The binder covers a mostly helical face of the phosphocarrier protein HPr, where exposed methionine, leucine and valine side chains lie beside polar glutamines and serines, with loops at the margins. The starting design is a helical minibinder of 63 residues.

Target sequence (possibly one domain of the full protein): MSTPSACTREVTVNLENGLHMSPSAQLVQTAQAFGCDITIRKGDRTVDSKSMLDVLTLAAEKGTTLVLEANGDGAQEAIDALDQLFRTNFAAS

Starting binder sequence: SNEEAFLKFLSENIIQQTKEVIAVLRDIKDNKADLVSPETLERVKDILADAEDFLEELEAAQQ

The two are predicted to dock like this:
Amino acid sequence: MSTPSACTREVTVNLENGLHMSPSAQLVQTAQAFGCDITIRKGDRTVDSKSMLDVLTLAAEKGTTLVLEANGDGAQEAIDALDQLFRTNFAAS
Amino acid sequence: SNEEAFLKFLSENIIQQTKEVIAVLRDIKDNKADLVSPETLERVKDILADAEDFLEELEAAQQ
Repeated sequence: MSTPSACTREVTVNLENGLHMSPSAQLVQTAQAFGCDITIRKGDRTVDSKSMLDVLTLAAEKGTTLVLEANGDGAQEAIDALDQLFRTNFAAS
Repeated sequence: SNEEAFLKFLSENIIQQTKEVIAVLRDIKDNKADLVSPETLERVKDILADAEDFLEELEAAQQ
């Protein structure tokens, strides 16, 4: 694909306790494996996916819809990896 | 190997970030409790306990 556009994906939090420490750490660690910029948006608030404090401040509870956005080389792969975490409900944690 | 070094970097980064979360929450609990609602203070205490437990687990895994 030659057109440089932001990759976005809508995901939903299905964790009973929301994005608490363990799933937030797994999310951040996964995002850090990619060099591209990756953000998470809840409503009007956008945070850096590579910062645990930022992710925790979203206070994303069960049922919350988030928009993942990545830009740069590897953006699609990064989005796919993060989407997988949400779809598997962070089961590896 | 490069993979082992990278995974160690990620683990060390998560530990450092967890320590930063703990420091921020402890400061609020110990020094700024009167600047937040009682409900927020209880959430801070709950998250702090979670973070302290998580840090202990992370550090044990590095042993």

All structures and binding effects described here are computed predictions, and none is an experimental measurement. Each trial mutates the running best, initially the starting design, and is compared with it.

Trial 1 mutates binder Asn13 to Tyr and Asp50 to Met. Asn13, in helix 2, hydrogen bonds to target Gln32, while Asp50, in helix 3, rests against target Met21 and bonds to its backbone. The pair is predicted to destabilize the complex strongly and is discarded. No reliable binding arrangement emerges. Lost hydrogen bonding is a plausible cause, although the effects of the mutations cannot be separated.

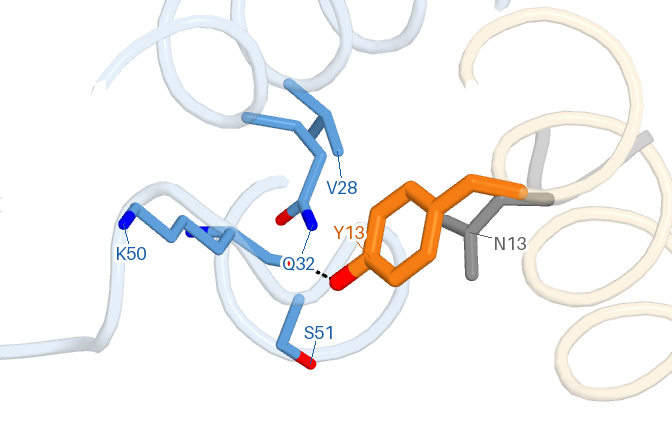
Binder Asn13 to Tyr near target Val28, Gln32, Lys50 and Ser51, with the old side chain in gray, the new one in orange and target residues in blue. Only one of the repeated predictions is pictured each time, with dashes for its possible hydrogen bonds; the text follows the consensus of the predictions, so the two can differ.

Trial 2 changes binder Phe6 to Pro in helix 1 and Val24 to Ile in helix 2. Phe6 lies against target Ala33, and Val24 grazes target Leu53. Together the mutations are predicted to stabilize the complex, and both enter the running best. Pro6 makes no lasting target contact and Ile24 still only grazes Leu53, but binder Ser11 gains backbone and side-chain hydrogen bonds to target Gln29. The benefit may be indirect, arising from a shift in the loop after helix 1.

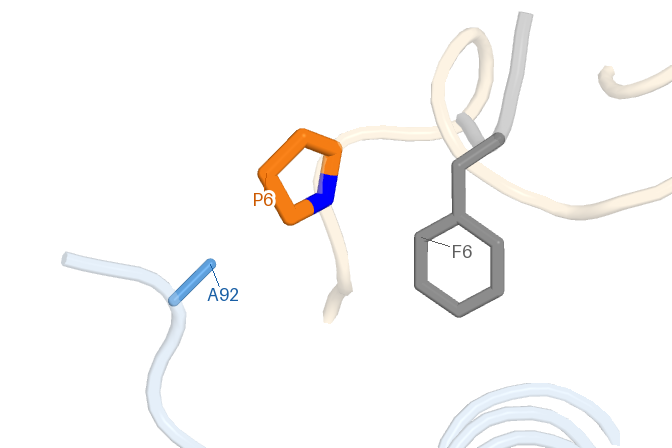
Binder Phe6 to Pro near target Ala92, with the old binder superimposed on the new pose.

In trial 3, the binder mutations are Glu3 to Tyr and Ile14 to Lys. Glu3, in helix 1, brushes target Ser22 and Phe90, whereas Ile14, in helix 2, sits against target Val28, Gln29 and Met52. A large destabilization is predicted, so the running best stands. The binder can no longer be placed with confidence. Burying a charged lysine beside valine and methionine is a likely cost, though this trial alone cannot clear Tyr3.

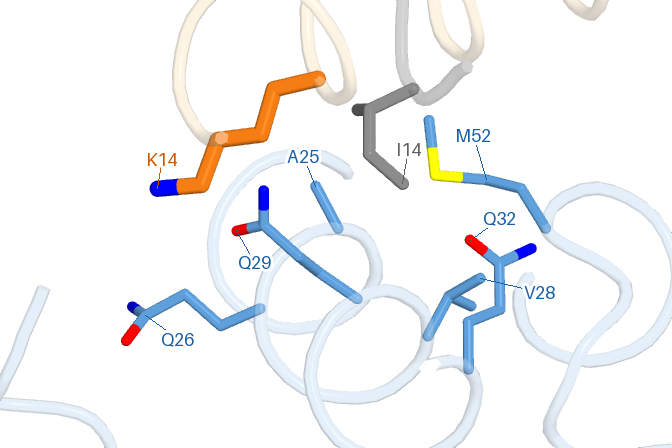
Binder Ile14 to Lys among target residues including Val28, Gln29 and Met52.

Trial 4 combines binder Phe9 to Tyr, at the end of helix 1, with Asn13 to Ser. The Phe9 backbone hydrogen bonds to target Gln29, and Asn13 to target Gln32. Predicted stability is essentially unchanged, and neither mutation is kept. Tyr9 and Ser13 preserve these bonds, presumably because the former uses its backbone and the latter offers a hydroxyl in place of an amide.

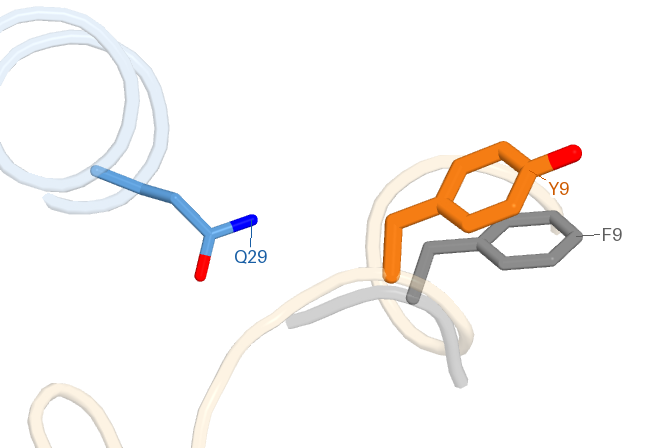
Binder Phe9 to Tyr beside target Gln29.

Trial 5 mutates binder Glu3 to Tyr and Pro6 back to Phe. Glu3 lightly touches target Ser22 and Phe90, and Pro6 has no regular partner. This combination is predicted to stabilize the complex and becomes the running best. Tyr3 meets target Ser93, while Phe6 now lies against target Ala25, Gln26, Ala92 and Ser93. Binder Arg43 also reaches target Ala59, although binder Ile14 loses target Met52. The aromatic rings probably help by covering small residues on the target's helix and C-terminal tail, but their shares are unknown. Tolerance of Tyr3 here points to Lys14 as the main liability in trial 3.

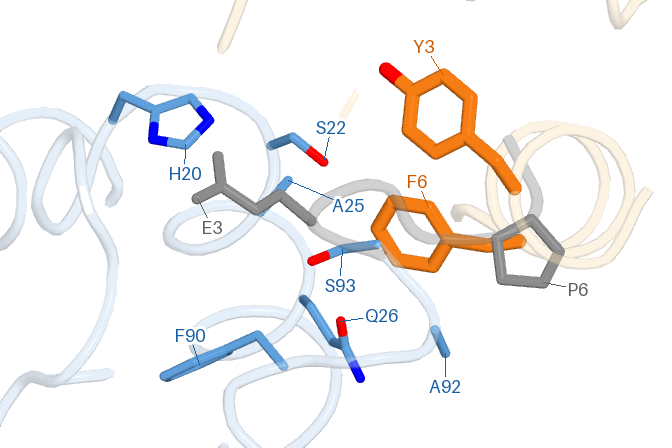
Binder Pro6 to Phe and Glu3 to Tyr, with target residues including Ala25, Gln26, Ala92 and Ser93.

Trial 6 makes a single mutation, binder Phe9 to Gly, at a residue whose backbone bonds to target Gln29. The prediction is a more stable complex, and Gly9 is carried forward. The same bond persists, so the contacts do not explain the gain. Glycine may allow a more comfortable backbone turn where helix 1 gives way to the loop.

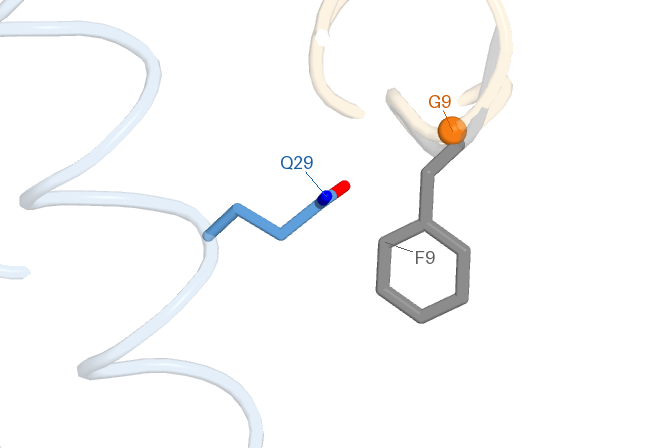
Binder Phe9 to Gly beside target Gln29.

Trial 7 pairs binder Leu10 to Tyr with Ile14 to Asn. Leu10, in the loop, leans on target Gln29, and Ile14 on target Val28 and Gln29. The mutations are predicted to destabilize the complex severely and are dropped. Tyr10 moves to target Ala25, and Asn14 hydrogen bonds to target Gln29 and Gln32, while binder Asn13 loses its bond to Gln32. Helix 1 gains contacts with target Ser22, Ala25 and Ala92. These additions may fail to repay the loss of nonpolar packing at position 14, though Tyr10 could also contribute.

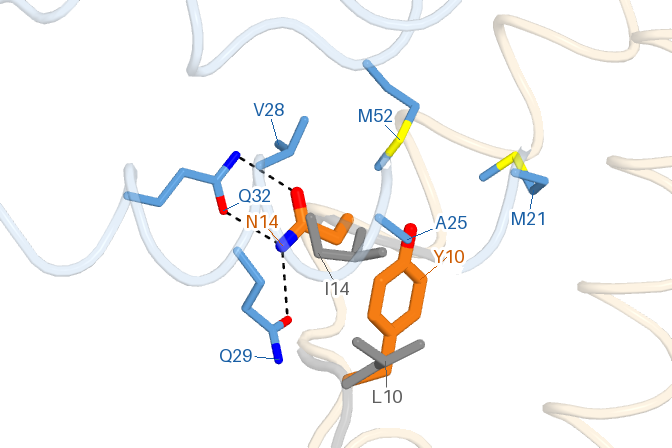
Binder Ile14 to Asn and Leu10 to Tyr, with target residues including Ala25, Val28, Gln29 and Gln32.

Trial 8 introduces binder Thr18 to Tyr in helix 2 and Arg43 to Leu in helix 3. The original residues contact target Met21 and Ala59, respectively. Predicted stability falls sharply, leaving the running best in place. With no dependable pose, the cause is uncertain. A tyrosine ring may be too large for the space beside Met21, or leucine may substitute poorly for the long, charged arginine.

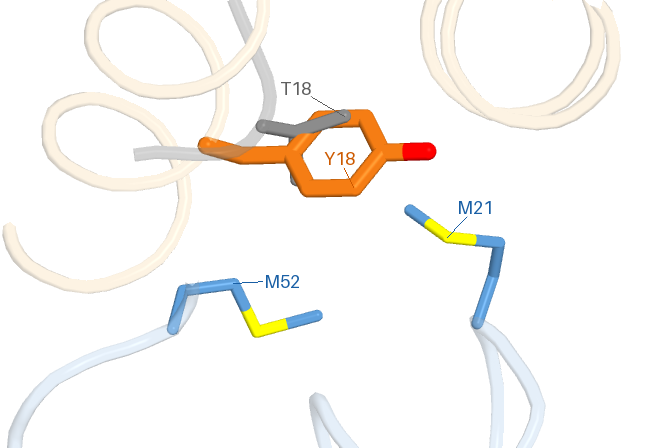
Binder Thr18 to Tyr near target Met21 and Met52.

In trial 9, binder helix 3 receives Asp50 to Glu and Phe54 to Tyr. Asp50 touches target His20 and Met21 and bonds to the Met21 backbone, while Phe54 covers target Met21, Ser22 and Ala25. The pair is predicted to destabilize the complex greatly and is not retained. Both new residues keep those contacts, but binder Thr18 parts from Met21. The added methylene and hydroxyl may disturb a close fit around this methionine.

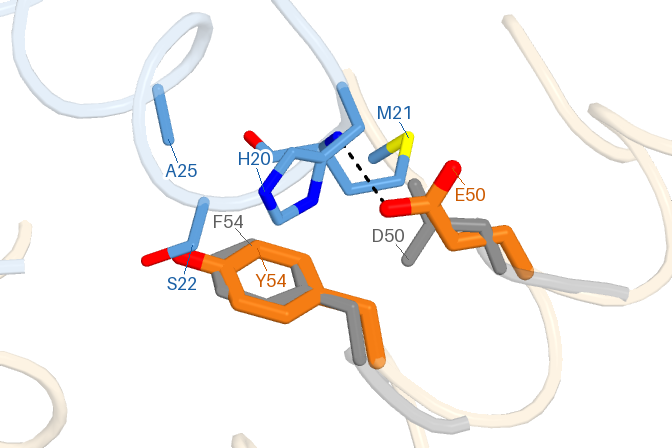
Binder Phe54 to Tyr and Asp50 to Glu, with target His20, Met21, Ser22 and Ala25.

Trial 10 changes binder Asn13 to Thr and Gln17 to Tyr, both in helix 2. Asn13 bonds to target Gln32, and Gln17 lies along target Met52 while hydrogen bonding to the backbone of target Lys50 and Met52. Strong destabilization is predicted, and the variant is set aside. Thr13 has no persistent contact. Tyr17 meets target Val28 and Met52 and bonds to Gln32, but the backbone bonds disappear. Their loss probably matters, since a phenol cannot reproduce the donor and acceptor geometry of a glutamine amide.

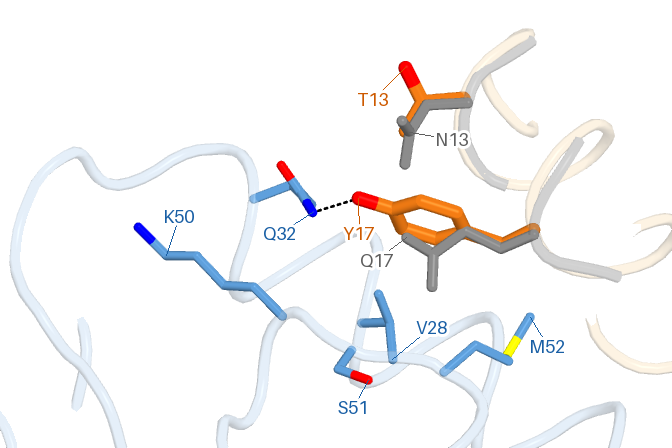
Binder Gln17 to Tyr and Asn13 to Thr, with target Val28, Gln32, Lys50, Ser51 and Met52.

Trial 11 brings together binder Leu10 to Tyr and Asp50 to Glu. Leu10 contacts target Gln29, and Asp50 contacts target His20 and Met21, bonding to the latter's backbone. The mutations are predicted to destabilize the complex, and the running best is unchanged. Tyr10 spreads over target Ala25, Gln26 and Gln29, while Glu50 bonds to His20 in place of the Met21 backbone. Binder Val21 loses target Met52, and binder Phe54 loses target Ser22, suggesting that the larger side chains unsettle packing elsewhere.

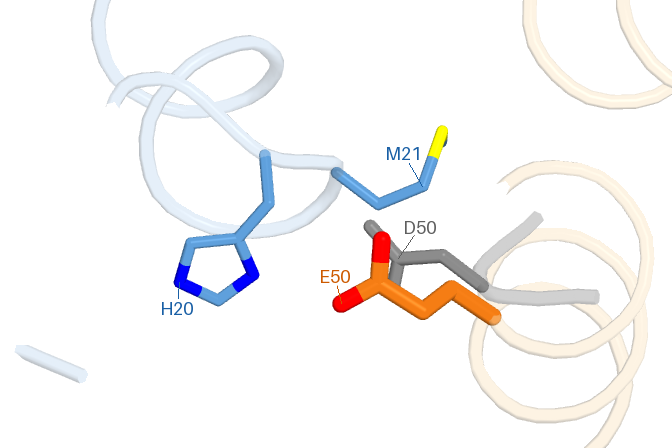
Binder Asp50 to Glu beside target His20 and Met21.

Trial 12 mutates only binder Phe54 to His, replacing the ring that covers target Met21, Ser22 and Ala25. This is predicted to destabilize the complex strongly, so Phe54 stays. His54 has the same neighbors, but binder Gly9 and Ser11 lose their backbone bonds to target Gln29. Binder Phe6 exchanges target Gln26 for Ala33, and binder Leu10 gains target Gln32. The patch appears to prefer a fully nonpolar ring, which would also fit the result with tyrosine in trial 9.

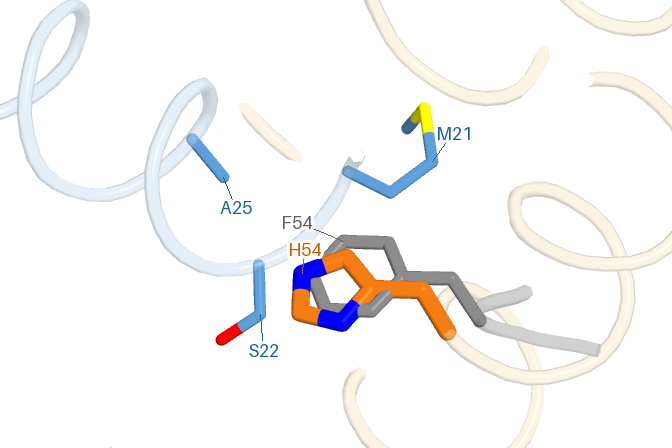
Binder Phe54 to His beside target Met21, Ser22 and Ala25.

Trial 13 combines binder Gly9 to Asn with Phe54 to Tyr. The Gly9 backbone bonds to target Gln29, and Phe54 rests on target Met21, Ser22 and Ala25. The modelled complex is far less stable, and both mutations are rejected. Tyr54 retains the ring's contacts, but Asn9 disengages and binder Ser11 loses its backbone bond to Gln29. Binder Phe6 and Leu10 shift as in trial 12. That resemblance suggests a cost of polarity at position 54, without excluding one from Asn9.

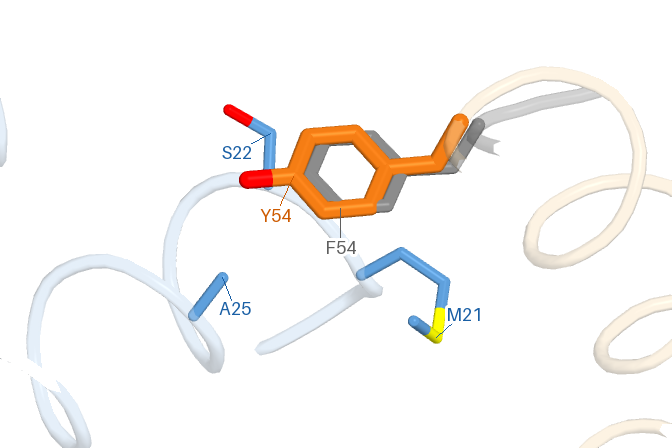
Binder Phe54 to Tyr beside target Met21, Ser22 and Ala25.

In trial 14, binder Gly9 to Phe accompanies Asn13 to Ser, at positions that hydrogen bond to target Gln29 and Gln32, respectively. The pair is predicted to destabilize the complex and is not adopted. Ser13 keeps its bond, whereas Phe9 only skims Gln29. In light of trials 4 and 6, losing glycine is the likelier cause.

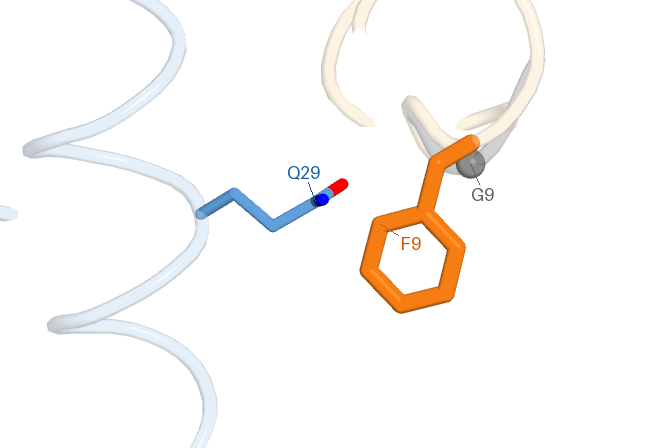
Binder Gly9 to Phe beside target Gln29.

Trial 15 mutates binder Glu56 to Lys, at a helix 3 position without sustained target contact. The charge reversal is predicted to leave stability about the same, and Glu56 remains. Lys56 likewise finds no steady partner, which probably explains the indifference.

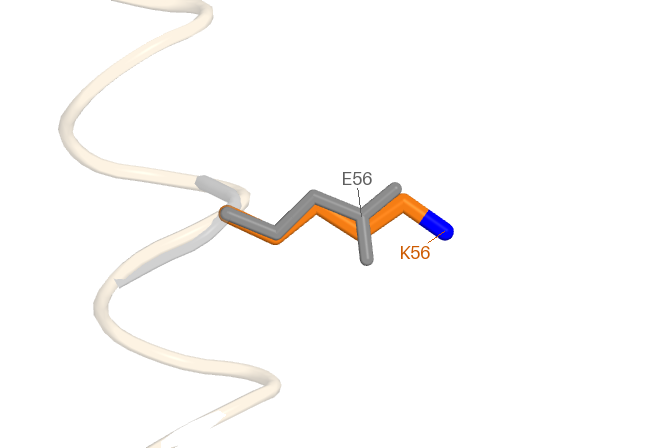
Binder Glu56 to Lys, with no target residue near enough to be drawn.

Trial 16 changes binder Leu10 to Met and Asn13 to Val. Leu10 lies against target Gln29, and Asn13 bonds to target Gln32. No appreciable change in stability is predicted, so the running best is retained. Met10 touches target Ala25 as well as Gln29, while Val13 makes only glancing contact with Gln32. Either the hydrogen bond is dispensable or the methionine's added packing may offset its loss.

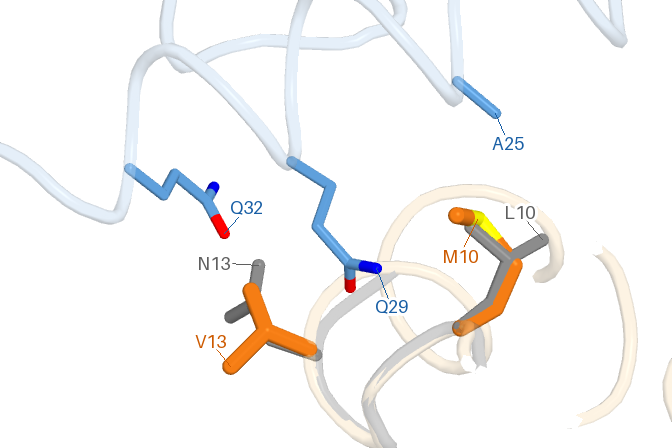
Binder Leu10 to Met and Asn13 to Val, with target Ala25, Gln29 and Gln32.

Trial 17 pairs binder Tyr3 to Ala with Asn13 to Ser. In the running best, Tyr3 brushes target Ser22 and Ser93, and Asn13 bonds to target Gln32. These mutations are predicted to destabilize the complex, and neither is kept. Ala3 just reaches target Ala92, and Ser13 maintains the bond. Because Ser13 is tolerated in trial 4, removal of the ring is the more probable cause, despite its light contacts.

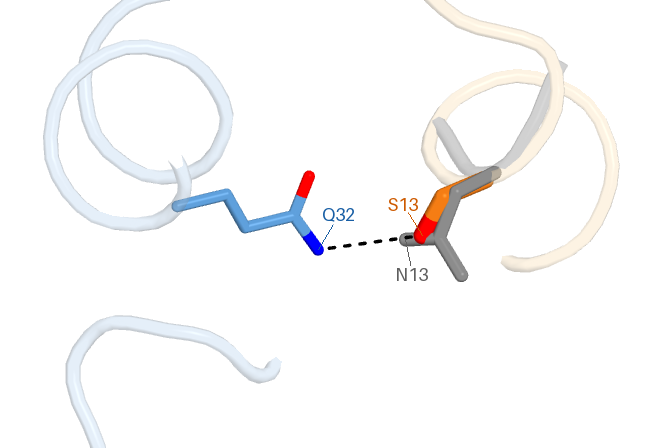
Binder Asn13 to Ser beside target Gln32.

The overall best is the design from trial 6, which differs from the start by Glu3 to Tyr, Phe9 to Gly and Val24 to Ile. Its complex is predicted to be much more stable than the starting one, and its interface is modelled with confidence.

Final binder sequence: SNYEAFLKGLSENIIQQTKEVIAILRDIKDNKADLVSPETLERVKDILADAEDFLEELEAAQQ

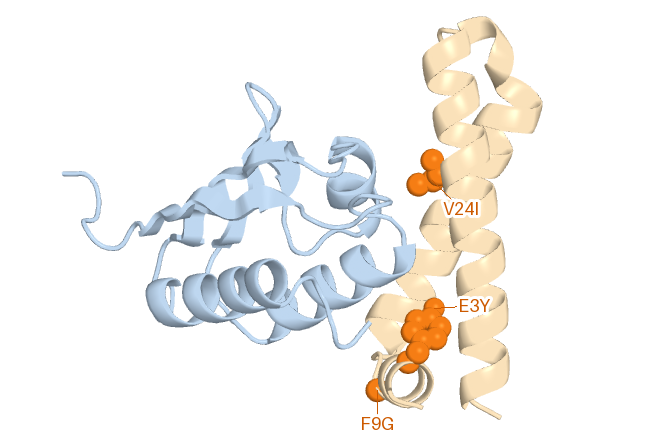
The whole final complex, with the target in pale blue, the binder in pale orange and side chains that differ from the start as orange spheres.

Against this face of HPr, the predictions favor closely fitted nonpolar packing bordered by hydrogen bonds. Binder Phe54 covers target Met21, Ser22 and Ala25, with binder Thr18 and Ala51 also flanking the methionine. Binder Ile14 supplies a branched nonpolar side chain at target Val28 and Gln29, and binder Val21, which is never varied, does so at target Met52, Leu53 and Leu56. An amide at binder Gln17 and a short carboxylate at Asp50 suit the target's exposed backbone, although the evidence at positions 14, 17, 18 and 50 comes from paired mutations.

Toward the binder's N-terminus, the predictions favor aromatic residues at positions 3 and 6 near the target's tail, glycine at 9 and leucine or methionine at 10, with Ser11 bonding to target Gln29. Binder position 13 appears to accept serine or valine in some combinations, and position 56 either charge. The predictions argue against more polar rings at 54 and, less directly, against charged or polar residues at 14, bulky rings at 10, 17 and 18, and longer side chains at 50.